Side-chain substitutions in an antibody Fv against a DUF6883 domain-containing protein

Target, a DUF6883 domain-containing protein from Planctomycetia: MPIPHSESAVVPAEKLTDYLLNLSHPVGGPKARWFQSHGFVVESAESLKECLLGIARTSDDFAEEMTLYGAKYVGRGELECPDGARPRIVTVWIVETGTLAPRFVTAYPDEVDS

Starting Fv, numbered sequentially along each chain: VH: QVQLQESGPGLVKPSETLSLTCTVSGFLNGAHLLHWVRQAPGKGLEWLGVILEDGSTSYNTPFTSRLTISVDTSKNQFSLKLSSVTAADTAVYYCAREKILGSTHWGQGTLVTVSS VL: EIVLTQSPDFQSVTPKEKVTITCRASQSINKNLHWYQQKPDQSPKLLIKHASTLQSGIPSRFSGSGSGTDFTLTINSLEAEDAATYYCQQINQAPATFGQGTKLEIK

Structure prediction before any mutation:
């Protein structure tokens, strides 16, 4: 299913610079190694943001689950990487309780595990 | 198939810090929440706190000043530190991993006794 | 904080009987309630998510229902292995509080 209100989706800048592309982050470090292996660097964070927003806006492959902090949406999309590869990734978004706009939570490679 | 194992000292002196580690067999980089829950002998379950997918933490209100939960995904480990313990902190401590759109798996639990 | 009150605290039951356990929330939590089973000296096991979603590997004799403030866990045709303590947990808002538990024993 598509994410509700996907046109209003946001990706906070610090989610990319301080977490998803930060090799030293205790949770994000392994993810940062993967994204950087495909050519994403902190200086290209805007391009990664636009790719993630594109997945949120166009994919209909999301599943919803209610959690402690709101509705989470987990879905797959194709990532256009600086190295020319187009791997599939999983993206996670949250619509926090009392809000409408999806906010980016995390992303990681779709490594054929379900 | 996911397995969790708590480890740490089973005996802690009053006023000291209780420190536990949970080792997870499996992938921690997905859409997972990591919880600590405890159960005093003969009592019910008490939620202590959680680490969210991005490493941010949320703690149960009575513990906000004493509890620290941290994670190191490169080691598939997450940890609990509870400072200034008293006998009231004697409990079985459980770690748990919640997979969004999936199941929740619990460790076996480890008893921590706070005694002189 | 949301308080969950379970009923009964304790019930002695006979195999094959239908057992009903209730959980009442201090405010509306929609369907944001989970049910756990805990056997003696074991960790909790998730039975039901979001009031009614039976988890994989859990026998079909378990079912859940409810929304808002009143929730029910039902065990149709109780088996001896179902002797355990059952907890509800709300996940509507932090802290993710548990009910006080309901202990089922076999006669």
């Amino acid at each position: 299913m598509p994410i509700p209100h996907s046109e209003s989706a946001v990706v906070p800048a610090e989610k990319l610079t301080d977490y998803l592309l930060n090799l030293s982050h205790p949770v994000g470090g392994p993810k940062a190694r993967w994204f950087q292996s495909h050519g994403f660097v902190v200086e290209s964070a805007e391009s990664l943001k636009e790719c993630l927003l594109g997945i949120a806006r166009t994919s209909d492959d999301f599943a919803e689950e209610m959690t402690l902090y709101g509705a989470k949406y987990v879905g797959r999309g194709e990532l256009e990487c600086p190295d020319g590869a187009r791997p599939r990734i999983v993206t996670v978004w949250i619509v926090e309780t009392g809000t409408l706009a999806p906010r980016f939570v995390t992303a990681y490679p779709d490594e054929v595990d379900s | 198939q996911v397995q969790l194992q708590e480890s740490g000292p089973g005996l802690v002196k009053p006023s000291e810090t209780l420190s536990l580690t949970c080792t997870v067999s499996g992938f921690l980089n997905g859409a997972h929440l990591l919880h600590w829950v405890r159960q005093a002998p003969g009592k019910g379950l008490e939620w202590l706190g959680v680490i969210l997918e991005d490493g941010s933490t949320s703690y149960n209100t009575p513990f906000t000043s004493r509890l620290t939960i941290s994670v190191d995904t490169s080691k598939n480990q997450f940890s609990l530190k509870l400072s200034s313990v008293t006998a009231a902190d004697t409990a079985v401590y459980y770690c748990a991993r919640e997979k969004i759109l999936g199941s929740t798996h619990w460790g076996q639990g480890t008893l921590v006794t706070v005694s002189s | 904080e949301i308080v969950l009150t379970q009923s009964p605290d304790f019930q002695s039951v006979t195999p094959k009987e239908k057992v009903t356990i209730t959980c009442r929330a201090s405010q509306s939590i929609n369907k944001n309630l989970h049910w756990y089973q805990q056997k003696p000296d074991q960790s909790p096991k998730l039975l039901i998510k979001h009031a009614s979603t039976l988890q994989s590997g859990i026998p079909s004799r378990f079912s859940g229902s409810g929304s808002g403030t009143d929730f029910t866990l039902t065990i149709n045709s109780l088996e001896a292995e179902d002797a355990a303590t059952y907890y509800c947990q709300q996940i509507n808002q932090a802290p993710a509080t548990f009910g006080q538990g309901t202990k089922l024993e076999i006669k």

All structures and effects on binding described here were computed, not measured.

1. The first round made light A94P and light A96S in CDR-L3, where the alanines rested against target Y69 and L68, respectively. Predicted affinity increased, and this variant became the current lead. Light P94 reached both L68 and Y69, while light S96 stayed against L68. Proline's rigid, nonpolar ring may suit this leucine and tyrosine patch, although the gain belonged to the pair.

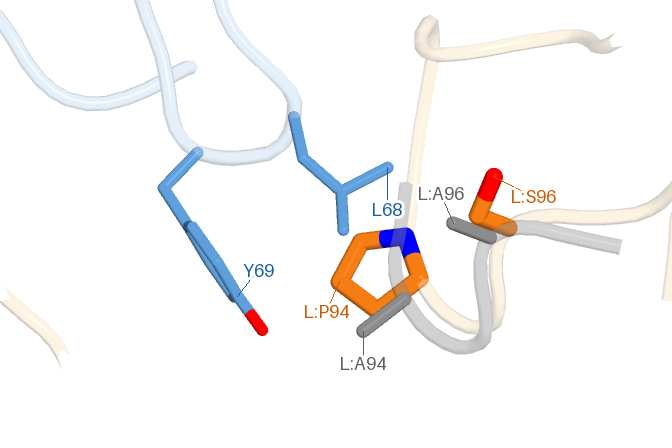
Light A94P and A96S beside target L68 and Y69, with old side chains in gray, new ones in orange and target residues in blue. Here and below, any dashes link polar atoms that lie close in one sampled model; the discussion ignores those that don't recur across predictions.

2. Next came heavy D54I in CDR-H2 and light N92L in CDR-L3. The aspartate formed a salt bridge with target K15, lay against Y19 and made a backbone hydrogen bond to H25; the asparagine only grazed target L68. The variant ranked far lower and was dropped. It could not be placed reliably on the target, so its contacts were unknown. Removing the charged partner of target K15 was a plausible cause.

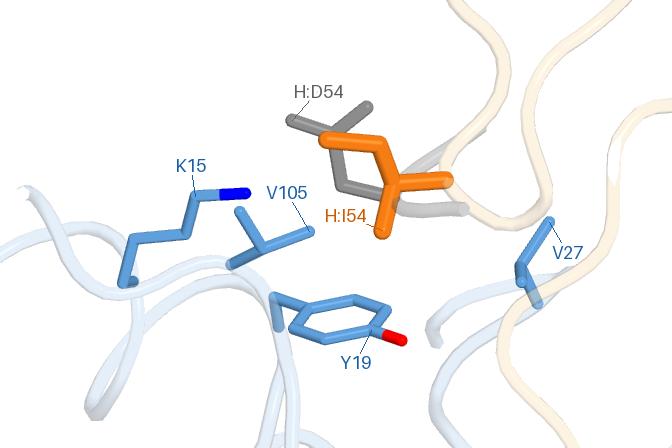
Heavy D54I with target K15, Y19, V27 and V105.

3. Heavy N29I and A31K changed CDR-H1 residues that touched target P30 and Y108, respectively. The pair was expected to enhance affinity and was carried forward. Heavy I29 made no lasting contact, and heavy K31 remained on Y108. Hydrogen bonds appeared elsewhere, joining heavy H32 to target D113, the heavy E53 backbone to target K31, and heavy R97 to the target S114 backbone. The benefit may therefore have come from loops settling differently.

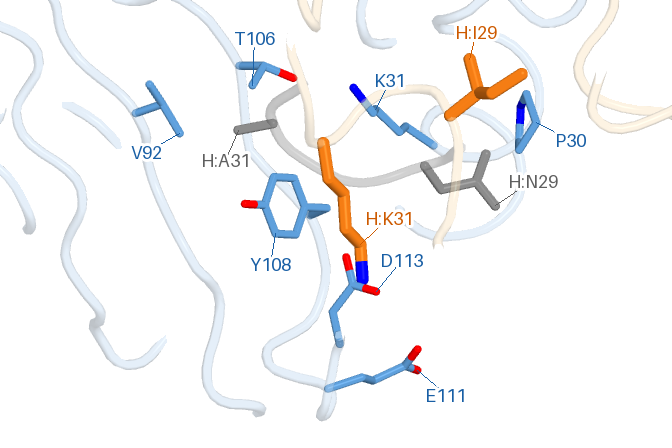
Heavy N29I and A31K near target P30, K31, Y108 and D113.

4. Heavy K31A restored alanine at the contact with target Y108, while heavy E53D shortened a CDR-H2 residue that paired with target K72, touched V105 and hydrogen-bonded through its backbone to target K31. Predicted affinity decreased sharply, so the current lead stood. Heavy A31 still met Y108, and heavy D53 kept the salt bridge but leaned on target T106. Heavy V50 and S58 lost their packing against target Y69, as did heavy D54 against target Y19. A shorter acid may have pulled the loop out of position.

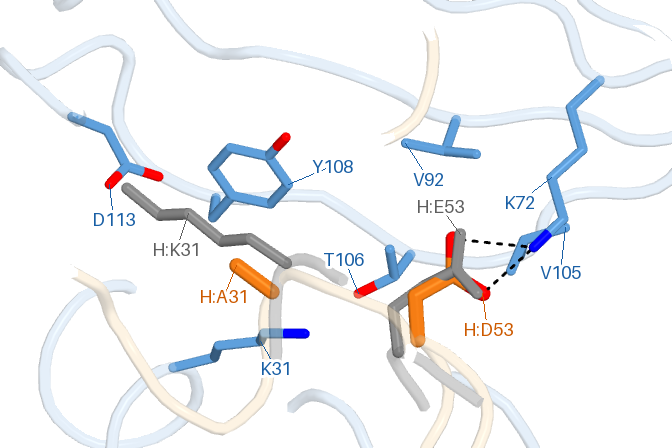
Heavy E53D and K31A with target K31, K72, V105, T106 and Y108.

5. This round combined heavy L33R in CDR-H1 with heavy S58G in CDR-H2. The leucine scarcely reached target K72, whereas the serine lay against target Y69 and hydrogen-bonded to it. The variant was predicted to bind more tightly and became the current lead. Heavy R33 packed against target T67 and hydrogen-bonded to it, despite the nearby positive charge of K72, while heavy G58 only brushed Y69. New packing elsewhere, including heavy D54 on target V105 and light I91 on target L68, may also have contributed.

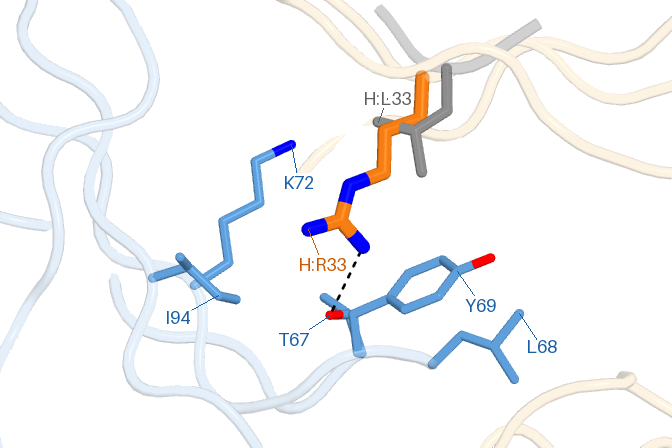
Heavy L33R among target T67, L68, Y69 and K72.

6. Heavy I100M in CDR-H3 accompanied light I91R in CDR-L3. The heavy isoleucine covered target A63, E65 and V74; the light one touched target T67 and L68, with a hydrogen bond between its backbone and that of L68. Predicted affinity hardly moved, and neither substitution was kept. Heavy M100 added target E64 and K72, while light R91 retained only the backbone bond. Gains and losses in packing may have cancelled.

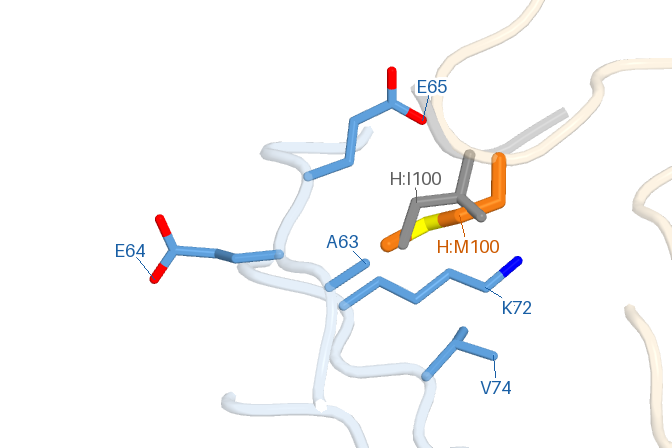
Heavy I100M with target A63, E64, E65, K72 and V74.

7. Light P94T and S96K replaced the proline on target L68 and Y69 and the serine on L68. Together they were expected to hurt badly and were discarded. No dependable bound arrangement emerged. A long, charged lysine could be hard to accommodate beside a leucine, and losing proline could have loosened the loop.

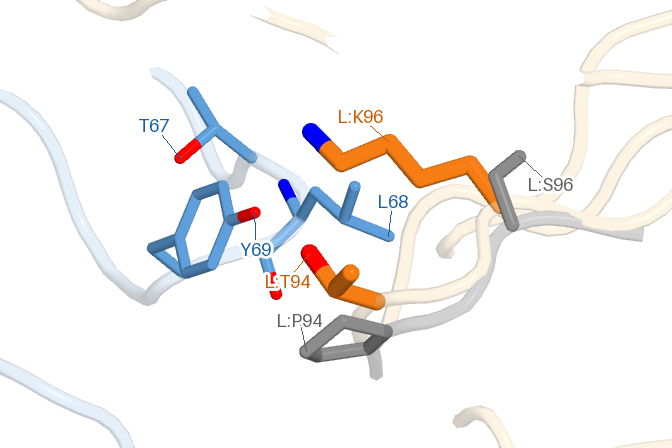
Light P94T and S96K overlaid on the current lead's pose, with target T67, L68 and Y69.

8. Heavy R33E reversed the charge of the residue bonded to target T67, and light I91V trimmed the side chain on target T67 and L68. The variant ranked about level with the current lead, which was retained. Heavy E33 traded T67 for a salt bridge with target K72, while light V91 kept only glancing contact and lost the backbone bond. Better charge pairing may have offset those losses.

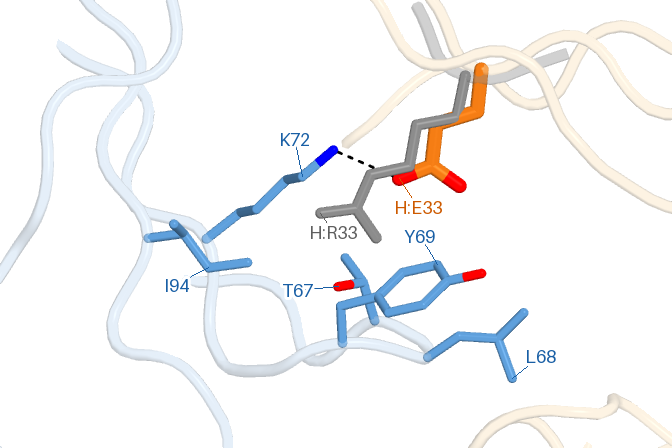
Heavy R33E near target T67, Y69 and K72.

9. Heavy G55A in CDR-H2 and heavy K99R in CDR-H3 altered residues that merely skimmed target V27 and E65, respectively. The variant was predicted to bind much more weakly and was set aside. Heavy A55 now sat against V27 and heavy R99 hydrogen-bonded to the target S114 backbone, but heavy E53 lost its bond to target K31 and heavy D54 left target V105. CDR-H2 may need glycine's backbone freedom, though the contacts alone did not explain so large a drop.

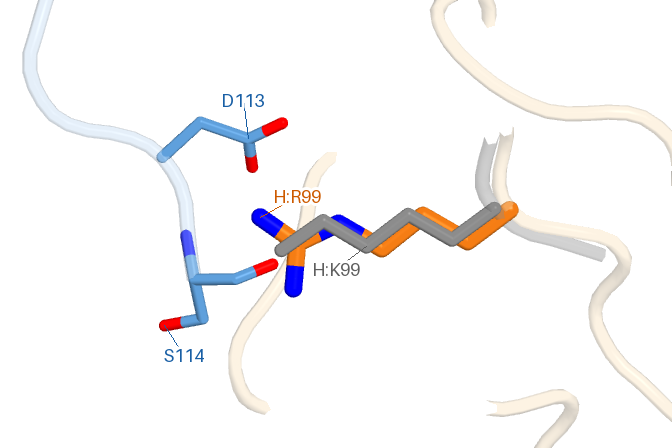
Heavy K99R beside target D113 and S114.

10. Light P94L and S96F put larger hydrophobic side chains where proline touched target L68 and Y69 and serine touched L68. Predicted affinity decreased steeply, and the current lead stayed. The modelled complex was too uncertain to assign contacts. Crowding was a possible reason, since even a nonpolar patch has limited room for nonpolar partners.

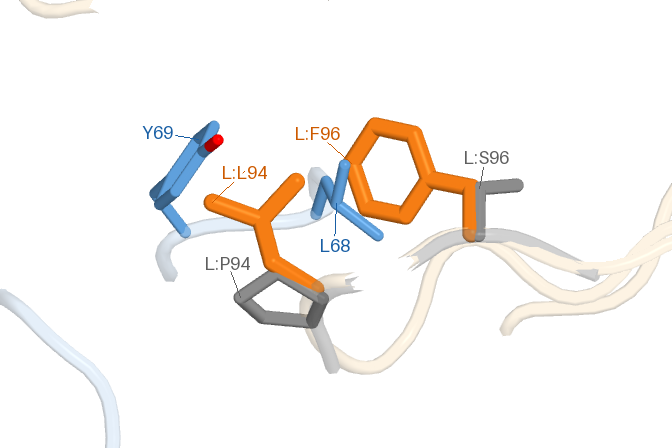
Light P94L and S96F superimposed on the current lead's pose, beside target L68 and Y69.

11. Heavy R33W replaced the arginine on target T67, and heavy L52R replaced a CDR-H2 leucine on target Y69. Little change in affinity was predicted, and neither was adopted. Heavy W33 lay against T67 and Y69 without the hydrogen bond, and heavy R52 still packed against Y69. Aromatic surface may have compensated for the lost bond, with arginine's long stem standing in for leucine.

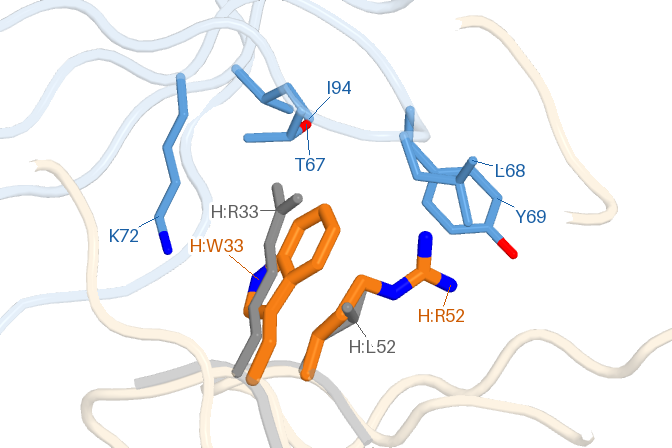
Heavy R33W and L52R with target T67, L68, Y69 and K72.

12. Heavy I100K was paired with light P94Q, changing the isoleucine on target A63, E65 and V74 and the proline on target L68 and Y69. This variant ranked far lower and went no further. Its position on the target was unresolved. Although lysine might in principle pair with E65, both substitutions put polar groups against partly nonpolar surfaces, where shedding water could be costly.

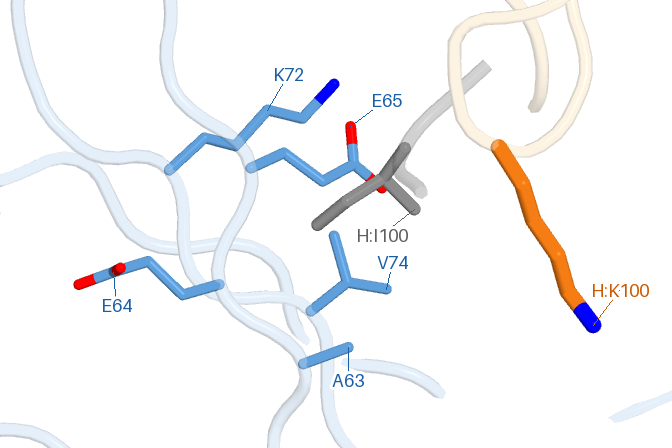
Heavy I100K near target A63, E65, K72 and V74.

13. The same positions then received heavy I100L and light P94V, again replacing the partners of target A63, E65 and V74 and of target L68 and Y69. Predicted affinity was essentially unchanged, leaving the current lead in place. Heavy L100 preserved the isoleucine's contacts and added target K72, and light V94 held both L68 and Y69. Nonpolar residues of similar size appeared interchangeable here.

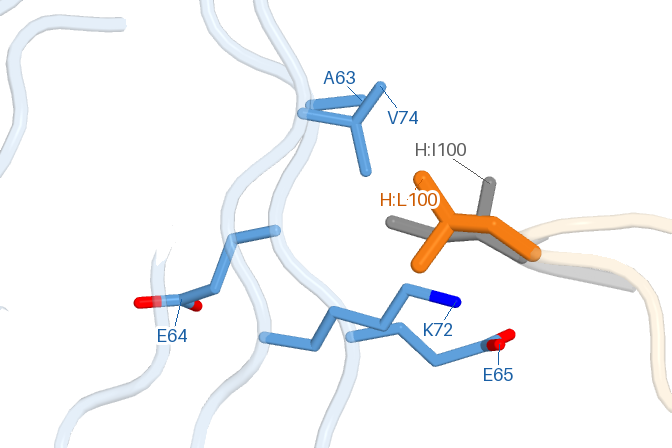
Heavy I100L among target A63, E65, K72 and V74.

14. Heavy V50M lengthened a CDR-H2 residue touching target Y69, and light P94W enlarged the residue on target L68 and Y69. The pair was expected to reduce affinity and was not kept. Heavy M50 reached both target residues, but light W94 met only Y69, and light I91 lost its packing and backbone bond with L68. The added bulk may have pushed CDR-L3 away from that leucine.

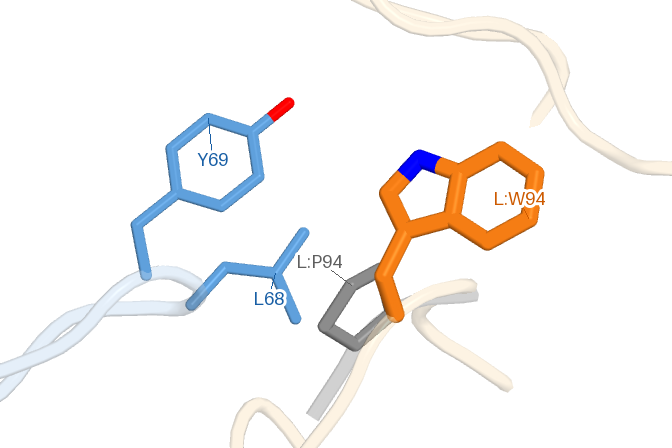
Light P94W beside target L68 and Y69.

15. Heavy G58D and light P94L replaced the glycine that brushed target Y69 and the proline spanning target L68 and Y69. Much weaker binding was predicted, so both were dropped. Heavy D58 gained packing and a hydrogen bond with Y69, yet light L94 touched only Y69, heavy framework W47 lost L68, and heavy V50 lost Y69. The new bond apparently could not make up for disturbed packing around this patch.

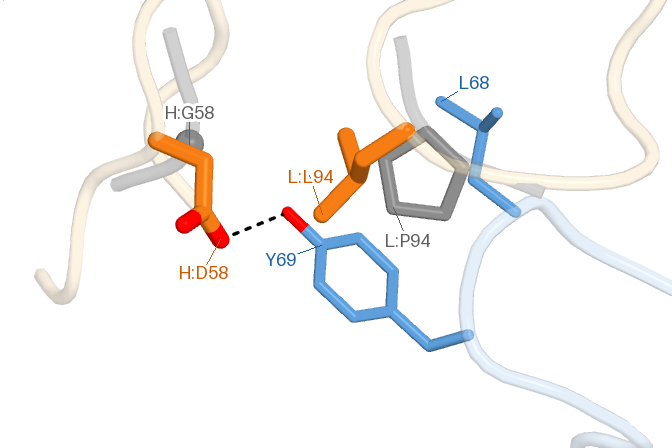
Light P94L and heavy G58D around target L68 and Y69.

16. Heavy L101V and G102Y changed neighbours in CDR-H3. The leucine rested on target A63 and E65 and made a backbone hydrogen bond to E65, which the glycine only grazed. Predicted affinity decreased, and the current lead was retained. Heavy V101 scarcely reached E65, and heavy Y102 found no stable partner. The shorter, beta-branched valine probably fitted less well, while the tyrosine offered no contact in return.

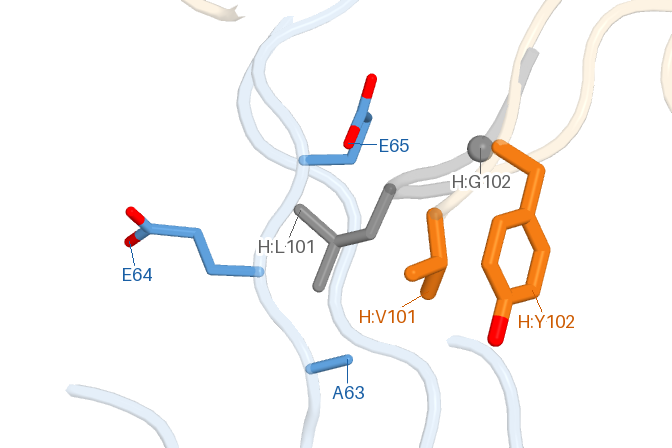
Heavy L101V and G102Y with target A63, E64 and E65.

17. Heavy G30E altered a CDR-H1 glycine whose backbone hydrogen-bonded to target K31, and heavy L52V shortened the leucine on target Y69. The variant ranked lower and was left behind. Heavy E30 kept the bond and packed against target K31 without forming a salt bridge. Heavy V52 no longer reached Y69, and light I91 came away from target L68, suggesting a looser hold on that patch.

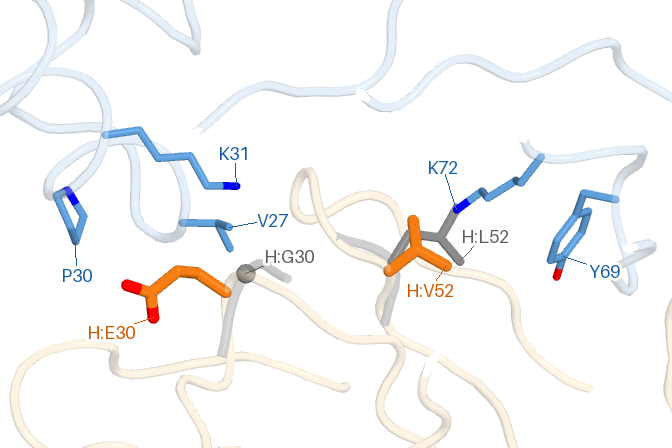
Heavy G30E and L52V near target P30, K31, Y69 and K72.

18. Heavy R33Y was combined with light H50N in CDR-L2. The arginine bonded to target T67; the histidine lay on target E65 and hydrogen-bonded to the M66 backbone. These substitutions were expected to hurt and were not adopted. Heavy Y33 made packing contacts and hydrogen bonds with target T67 and K72, but light N50 had no persistent contact. Since heavy position 33 had tolerated varied residues, losing the histidine seemed the likelier cause.

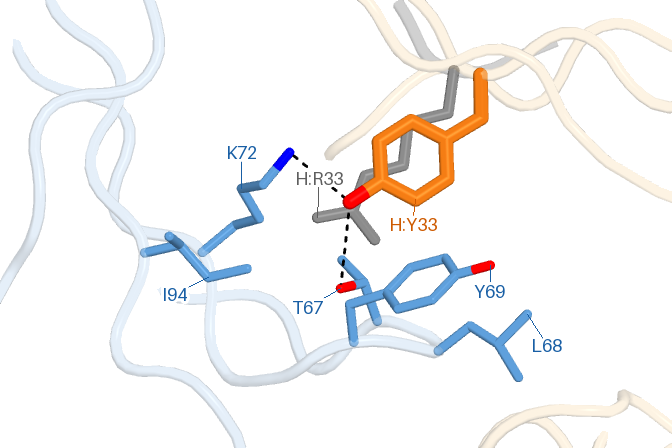
Heavy R33Y with target T67, L68, Y69 and K72.

The best design overall was the one from round 5, carrying heavy N29I, A31K, L33R and S58G with light A94P and A96S. It ranked far higher than the start, and its interface was predicted with confidence.

Final sequence: VH: QVQLQESGPGLVKPSETLSLTCTVSGFLIGKHRLHWVRQAPGKGLEWLGVILEDGSTGYNTPFTSRLTISVDTSKNQFSLKLSSVTAADTAVYYCAREKILGSTHWGQGTLVTVSS VL: EIVLTQSPDFQSVTPKEKVTITCRASQSINKNLHWYQQKPDQSPKLLIKHASTLQSGIPSRFSGSGSGTDFTLTINSLEAEDAATYYCQQINQPPSTFGQGTKLEIK

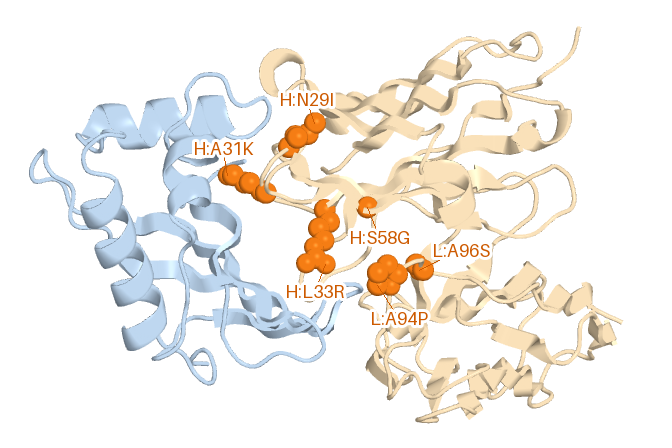
The whole final complex, with the target in pale blue, the binder in pale orange and side chains that differ from the start as orange spheres.

Because substitutions always came in pairs, the preferences of single positions remained inferences. Most consistently, the predictions favored a close fit around target L68 and Y69, supplied by heavy W47, V50 and L52 and light I91, P94 and S96. That meant a compact nonpolar residue such as proline or valine at light 94, small residues at light 96 and heavy 58, and enough length at heavy 52 to reach Y69.

Along the target strands bearing A63, E65 and V74, they favored isoleucine, leucine or methionine at heavy 100, leucine at heavy 101 and histidine at light 50, with light K49 pairing with E65. In CDR-H2, they favored keeping heavy E53 and D54 opposite target K72 and K15, followed by glycine at heavy 55. Heavy 33 and light 91 were more permissive.

The changes to avoid, by these predictions, were adding bulk or long polar side chains at light 94 and 96, shortening the leucines at heavy 52 and 101, and disturbing the acidic stretch of CDR-H2. A new hydrogen bond seldom seemed to repay the loss of established packing.